Client: My target is thioredoxin 1 from Plasmodiidae, and my binder is a nanobody.

Target: MVKIVTSQAEFDSIISQNELVIVDFFAEWCGPCKRIAPFYEECSKTYTKMVFIKVDVDEVSEVTEKENITSMPTFKVYKNGSSVDTLLGANDSALKQLIEKYAA

Starting design: QVQLVETGGGLVQPGGSLRLSCTASGFTFSKAAMNWVRQAPGKGLEWLSGISGNGRIIYYADSVKGRFTISRDNAKNTLYLQMNSLQPDDTAVYFCAKHVKRKRPSPNWEKNFIWGQGTQVTVSS

Backbone model:
Amino acid sequence: MVKIVTSQAEFDSIISQNELVIVDFFAEWCGPCKRIAPFYEECSKTYTKMVFIKVDVDEVSEVTEKENITSMPTFKVYKNGSSVDTLLGANDSALKQLIEKYAA
Amino acid sequence: QVQLVETGGGLVQPGGSLRLSCTASGFTFSKAAMNWVRQAPGKGLEWLSGISGNGRIIYYADSVKGRFTISRDNAKNTLYLQMNSLQPDDTAVYFCAKHVKRKRPSPNWEKNFIWGQGTQVTVSS
């Protein structure tokens, strides 16, 4: 099960301690976010070179402000502590392509 | 008692614009995520857009991205949908919906919202 991050400190720790991290920024009121969530979970079991986490934008507003999240779902890839790519929207094949670009 | 009242629907020609309003009462509007949803004749519900309580976080369905703009005025307890470049396929009843936080959210998405009565939008030449 993909970890849901609960604080800025936890988010920063994970991003800095891992070479490749992908983050699913979601909200419970976001239908497309819920629709794509099982696929994201599936990817986390397949692409084990990448750390998969989720951030609930309503629960960790500090992270969402700092990362300038304004739409959902938003997927961001972090490499060696820096944001290197962003995907907007709930498109399964686009998400898989994003993940394979970094974790293949 | 939660009330959501949609206004601003009507008949418009293709390429036209409309602005829908939803006046809310019976809850702390600024703390509630709000959504616009539509239902075209003979079709199921289509979630169009959502906006967080403070207005900073927004989503749009691909079908309306770039044409529709969701906004809110928390001082007036009002949710808006600006609809531009309207086409016949946009003909539908448009609903304002308030998200309800639940300890155990329903897997039936519709049950996690309180709905307004809807306003008819018709796009026809």

How does it sit?

Consultant: Every structure and outcome here is computed rather than measured, and numbering is sequential along each chain. The target's W29 touches binder A33 in CDR1, Y59 in CDR2, and H99, W109 and F113 in CDR3. In CDR2, I57 rests against target V57 and M72, while I58 makes backbone hydrogen bonds with target T70 and M72. Binder R56 and K101 form salt bridges with target E65 and E59, respectively.

Client: Binder Y59 touches target W29, C30, P32 and M72. What's the verdict on Y59F?

Consultant: Favourable: predicted binding improves greatly, making this the baseline. The ring loses target P32, but binder N35 and W109 gain hydrogen bonds to the backbones of target W29 and E28, respectively. Dropping the hydroxyl may let the surrounding residues settle differently.

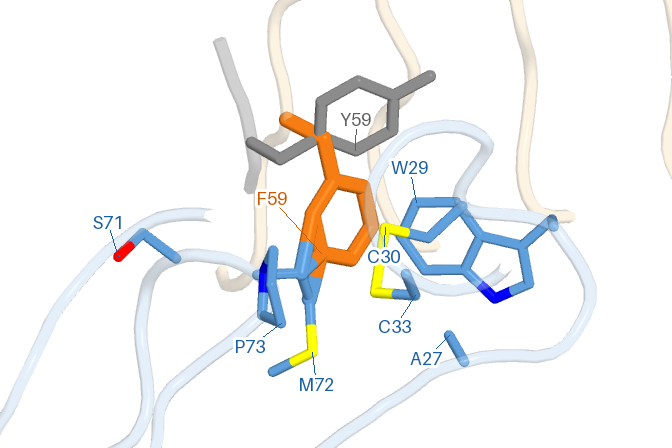
Y59F, with the old side chain gray, the new one orange, and target residues including W29, C30 and M72 blue. Each close-up shows one of several predicted models, with close polar atoms joined by dashes; the discussion ignores those that don't recur across predictions.

Client: In CDR2, G50 grazes target W29, and F59 touches W29, C30 and M72. Binder W109 contacts target E28 through G31, plus K34. Does G50P+F59Y+W109L bind more tightly than the baseline?

Consultant: No, far less tightly, by prediction. The pose shifts: P50 and Y59 meet target W29, but L109 has no steady contact. No single mutation can take the blame.

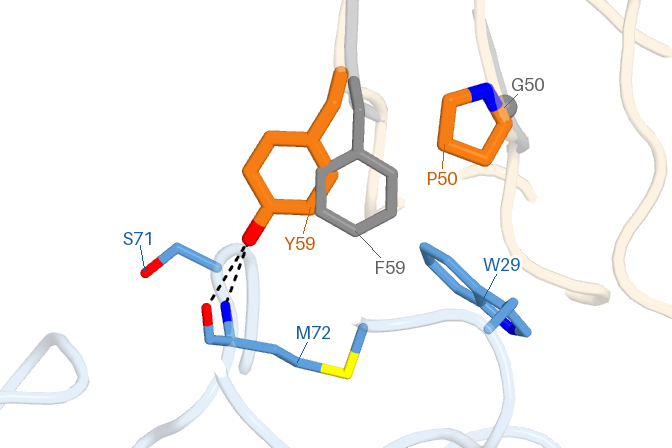
F59Y and G50P near target W29, S71 and M72.

Client: Binder I58 pairs its backbone with target T70. Is I58T an improvement?

Consultant: No, it's a large predicted step backward, with no reliable pose. Threonine can make the same backbone bond, so the contacts don't explain this.

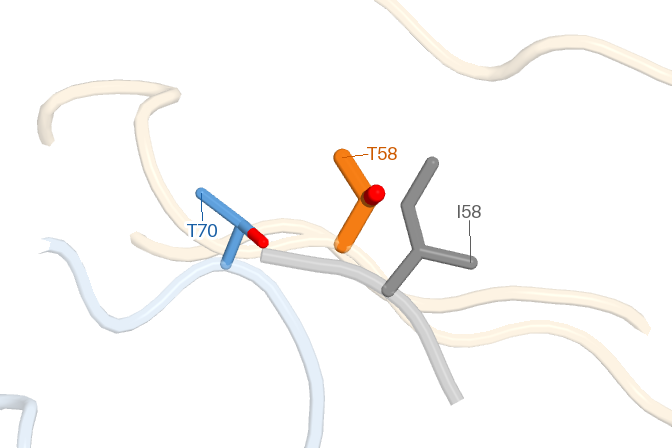
I58T beside target T70.

Client: Binder G50 only brushes target W29. Is binding preserved, improved or reduced following G50A?

Consultant: Sharply reduced in the prediction, and the binder's placement is uncertain. Perhaps even a methyl group crowds this spot.

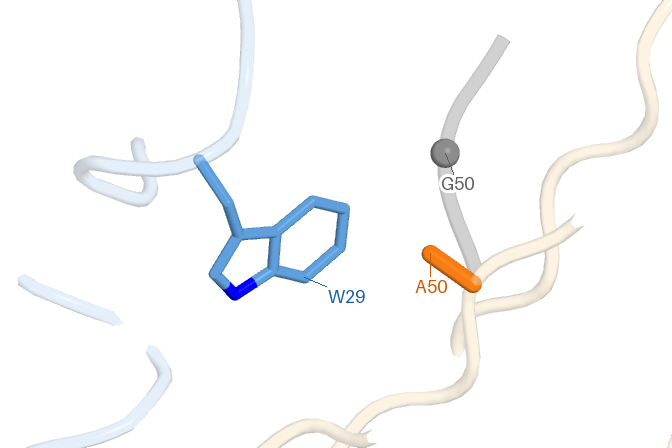
G50A beside target W29.

Client: At that same glycine by target W29, can G50S be regarded as beneficial?

Consultant: No, it's predicted to be very detrimental. Serine presses against target W29, while hydrogen bonds to the backbones of target E28, W29 and T70 disappear. The tryptophan probably needs the room glycine leaves.

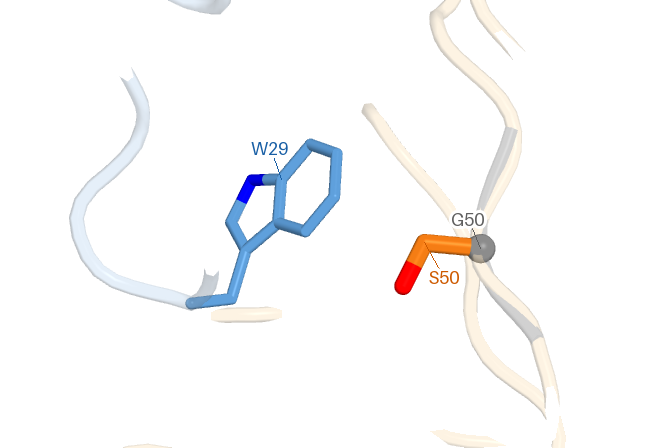
G50S beside target W29, with the old binder laid onto the new pose.

Client: Binder A33 and F113 lie against target W29, which I51 in CDR2 just skims. How does A33R+I51L+F113Y stack up against the baseline?

Consultant: Far behind on computed binding. In a shifted pose, R33 forms a salt bridge with target D58, Y113 hydrogen-bonds to it, and L51 has no stable contact. The new polar bonds apparently can't make up for disturbed packing around target W29.

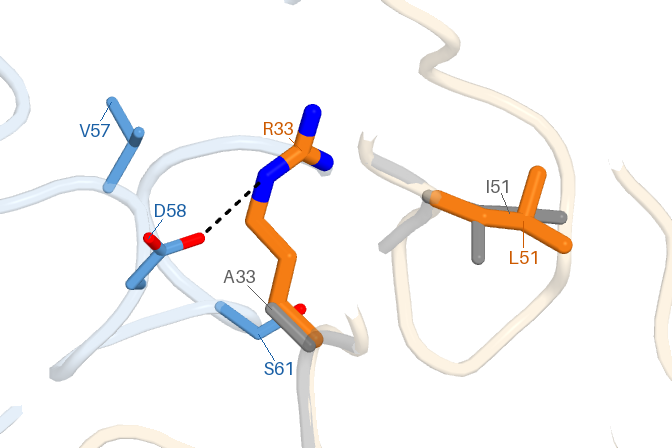
A33R and I51L with target V57, D58 and S61.

Client: Binder F59 covers target W29, C30 and M72. What's the verdict on F59L?

Consultant: Unfavourable, with much weaker predicted binding. Leucine reaches the same residues, but binder N35 and W109 lose their hydrogen bonds, and binder S52 leaves target W29. A flat ring may support this arrangement better than a branched chain.

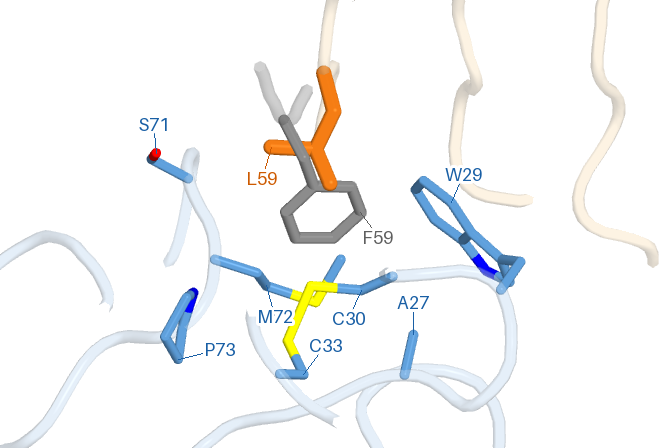
F59L among target W29, C30, M72 and P73.

Client: Binder A33 and H99 touch target W29, and I57 touches target V57, T70, S71 and M72. Does A33V+I57M+H99L bind more tightly?

Consultant: No, it's expected to bind far less tightly. No dependable pose emerges, so there are no contacts to explain why.

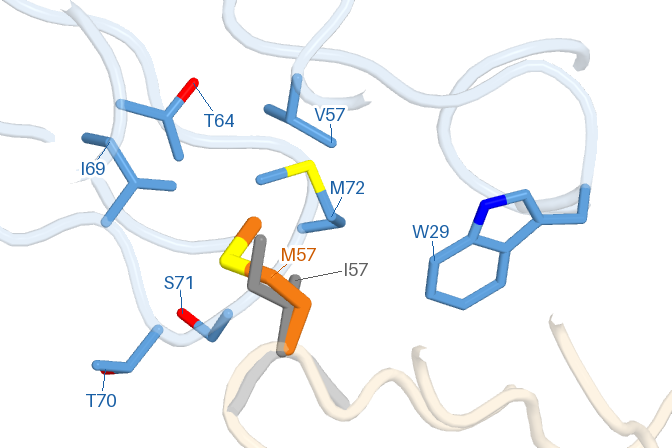
I57M laid onto the earlier pose, near target V57, T70 and M72.

Client: Binder I58 bonds to target T70, F59 meets target W29, C30 and M72, and K101 pairs with target E59. Is I58V+F59H+K101N an improvement?

Consultant: No, the prediction is a big step backward, without a trustworthy pose. A more polar ring or the lost charge could matter, but this design can't separate them.

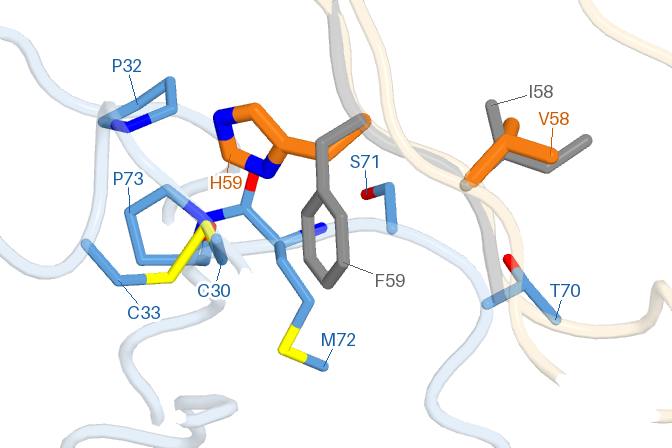
F59H and I58V laid onto the earlier pose, near target C30, T70 and M72.

Client: Binder I57 nestles against target V57 and T70 through M72. What happens to binding with I57M alone?

Consultant: It's greatly reduced, as modelled. Methionine keeps target V57 but turns toward T64 and E65, and the backbone bond to target T70 goes. Isoleucine's compact shape may help hold CDR2 against that loop.

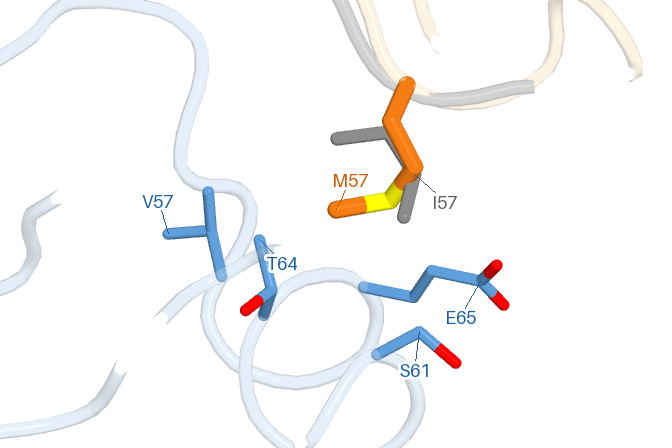
I57M with target V57, T64 and E65, the old binder laid onto the new pose.

Client: Binder I58 bonds to target T70, F59 touches target W29, C30 and M72, and W109 spans target E28 through G31 and K34. Is I58T+F59Y+W109M beneficial?

Consultant: Yes, predicted binding improves, and this becomes the baseline. T58 makes backbone bonds with both target T70 and M72, Y59 regains target P32, and M109 keeps tryptophan's packing partners without its hydrogen bond. Flexible methionine may suit that surface, but the credit belongs to the combination: earlier, I58T alone hurts and phenylalanine beats tyrosine.

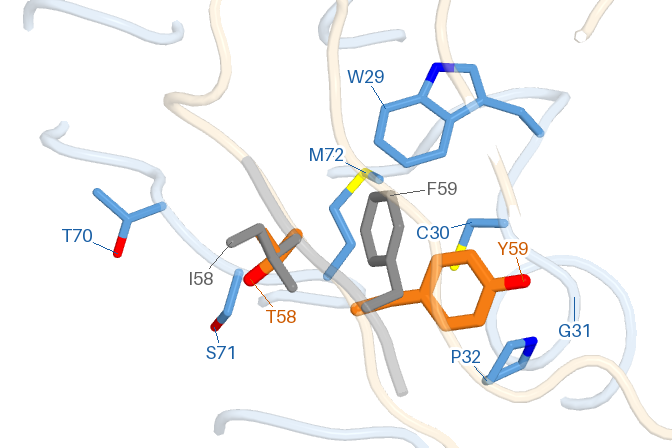
F59Y and I58T with target W29, P32, T70 and M72.

Client: Binder K101 has a salt bridge to target E59. How does K101R stack up?

Consultant: Roughly level in predicted binding, so the baseline keeps lysine. Arginine bridges to both target D58 and E59, suggesting that a positive charge is enough and a further partner adds little.

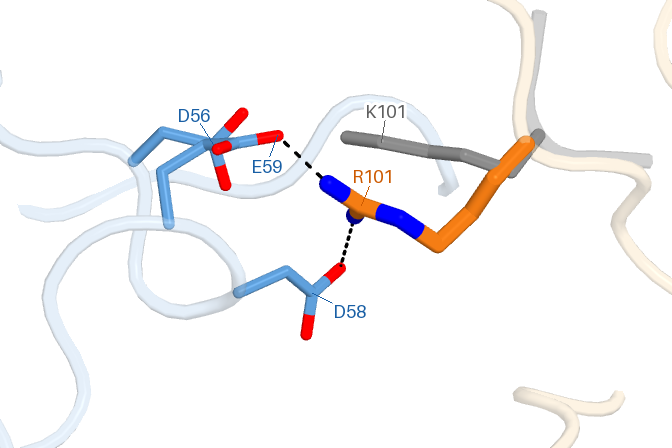
K101R near target D56, D58 and E59.

Client: Binder Y59 again lies against target W29, C30, P32 and M72. What's the verdict on Y59L?

Consultant: Unfavourable, with far weaker computed binding. Leucine loses target P32 and M72, and binder T58 loses its bond to M72. As with F59L, the likely lesson is that this site prefers an aromatic ring.

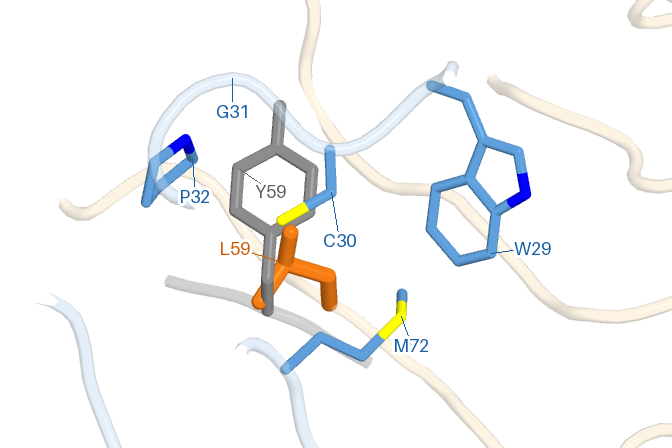
Y59L with target W29, C30, P32 and M72.

Client: Binder I57 still contacts target V57 and T70 through M72. Does I57N bind more tightly?

Consultant: No, much less tightly by prediction, and its pose is unresolved. A polar amide is probably a poor match for the target's valine and methionine.

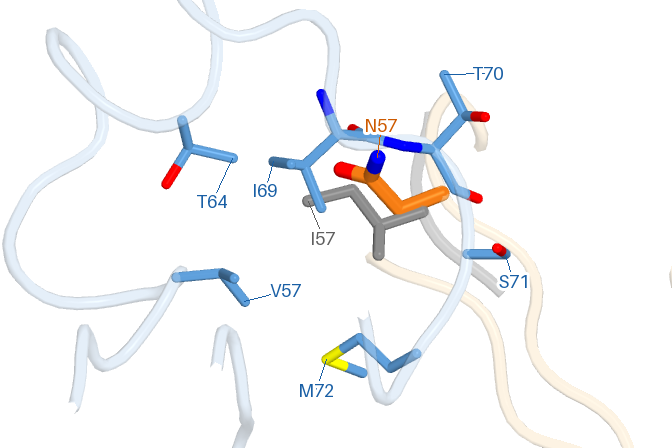
I57N laid onto the earlier pose, near target V57, I69 and M72.

Client: Back to binder K101, the partner of target E59. Is K101P an improvement?

Consultant: No, it's a predicted step backward. Proline makes no lasting contact, and binder M109 loses target C30 and G31. Besides removing the salt bridge, proline may reshape CDR3.

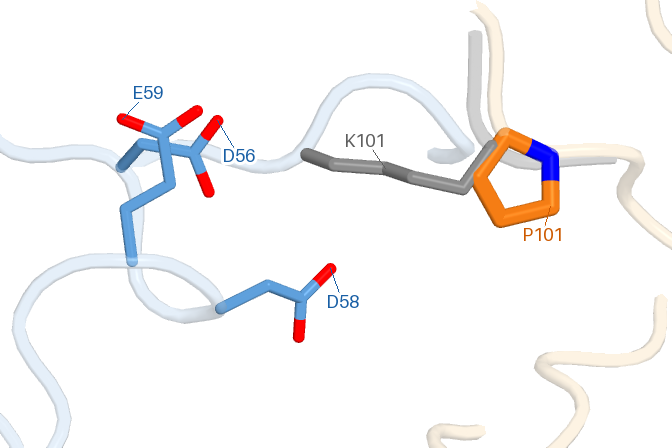
K101P near target D56, D58 and E59.

Client: Binder I57 touches target V57 and T70 through M72, T58 bonds to that loop's backbone, and F113 meets target W29. Is binding preserved, improved or reduced following I57L+T58I+F113H?

Consultant: Preserved, as computed, so the baseline stays. L57 loses target S71 but adds W29, T64 and I69. Binder I58 keeps the backbone bonds and H113 stays on target W29, which may be why little changes.

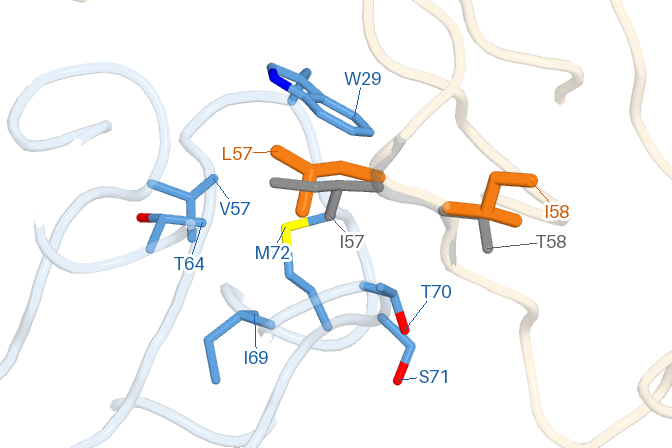
I57L and T58I with target W29, V57, I69, T70 and M72.

Client: With binder I57 on target V57 and that same loop, can I57L alone be regarded as beneficial?

Consultant: No, it's predicted to be highly detrimental. Here leucine only grazes target T64 and I69. Its fit seems to depend on T58I, F113H or both.

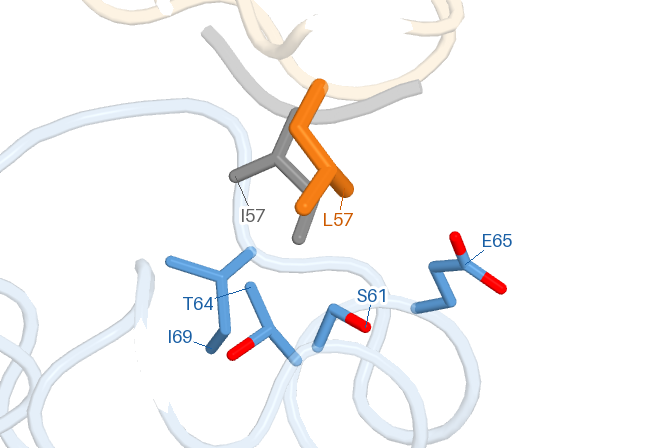
I57L with target T64, E65 and I69, the old binder laid onto the new pose.

Client: Which design comes out best overall?

Consultant: The one produced by I58T+F59Y+W109M, with far better predicted binding than the start and a confidently modelled interface. Because tyrosine returns at 59, its net change is I58T+W109M.

Final design: QVQLVETGGGLVQPGGSLRLSCTASGFTFSKAAMNWVRQAPGKGLEWLSGISGNGRITYYADSVKGRFTISRDNAKNTLYLQMNSLQPDDTAVYFCAKHVKRKRPSPNMEKNFIWGQGTQVTVSS

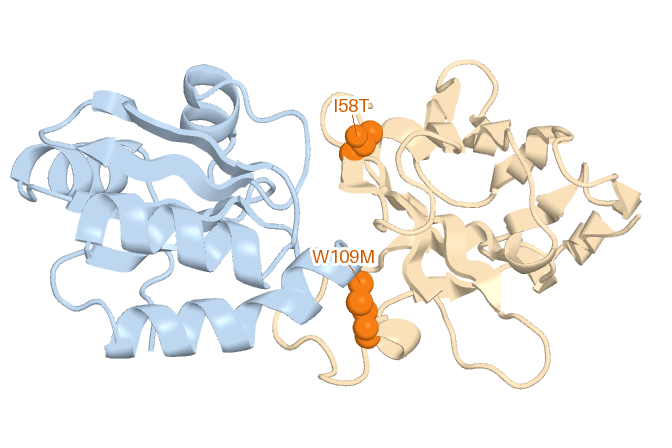
The whole final complex, target pale blue and binder pale orange, with the side chains changed by I58T+W109M as orange spheres.

Client: So what does this target want from a binder?

Consultant: The predictions favor a snug enclosure for target W29, built from binder A33, S52, Y59, H99, M109 and F113, with N35 hydrogen-bonding to its backbone. Keep glycine at binder position 50, where even alanine and serine are costly.

At binder position 59 they favor phenylalanine or tyrosine, depending on the other residues, and disfavor leucine. Position 57 does best with isoleucine against target V57 and M72: avoid methionine and asparagine, and expect leucine to work only with supporting changes. Position 58 pairs its backbone with target T70 and M72, and can do so as threonine or isoleucine in a suitable setting.

In CDR3, they favor a sizeable hydrophobic side chain at 109, methionine in the best design, lying along target W29 through G31 and K34. Position 101 suits lysine or arginine facing target E59, rather than proline. Avoid trading the packing around target W29 for new polar contacts, and judge mutations in context, since one that hurts alone can belong to a better combination.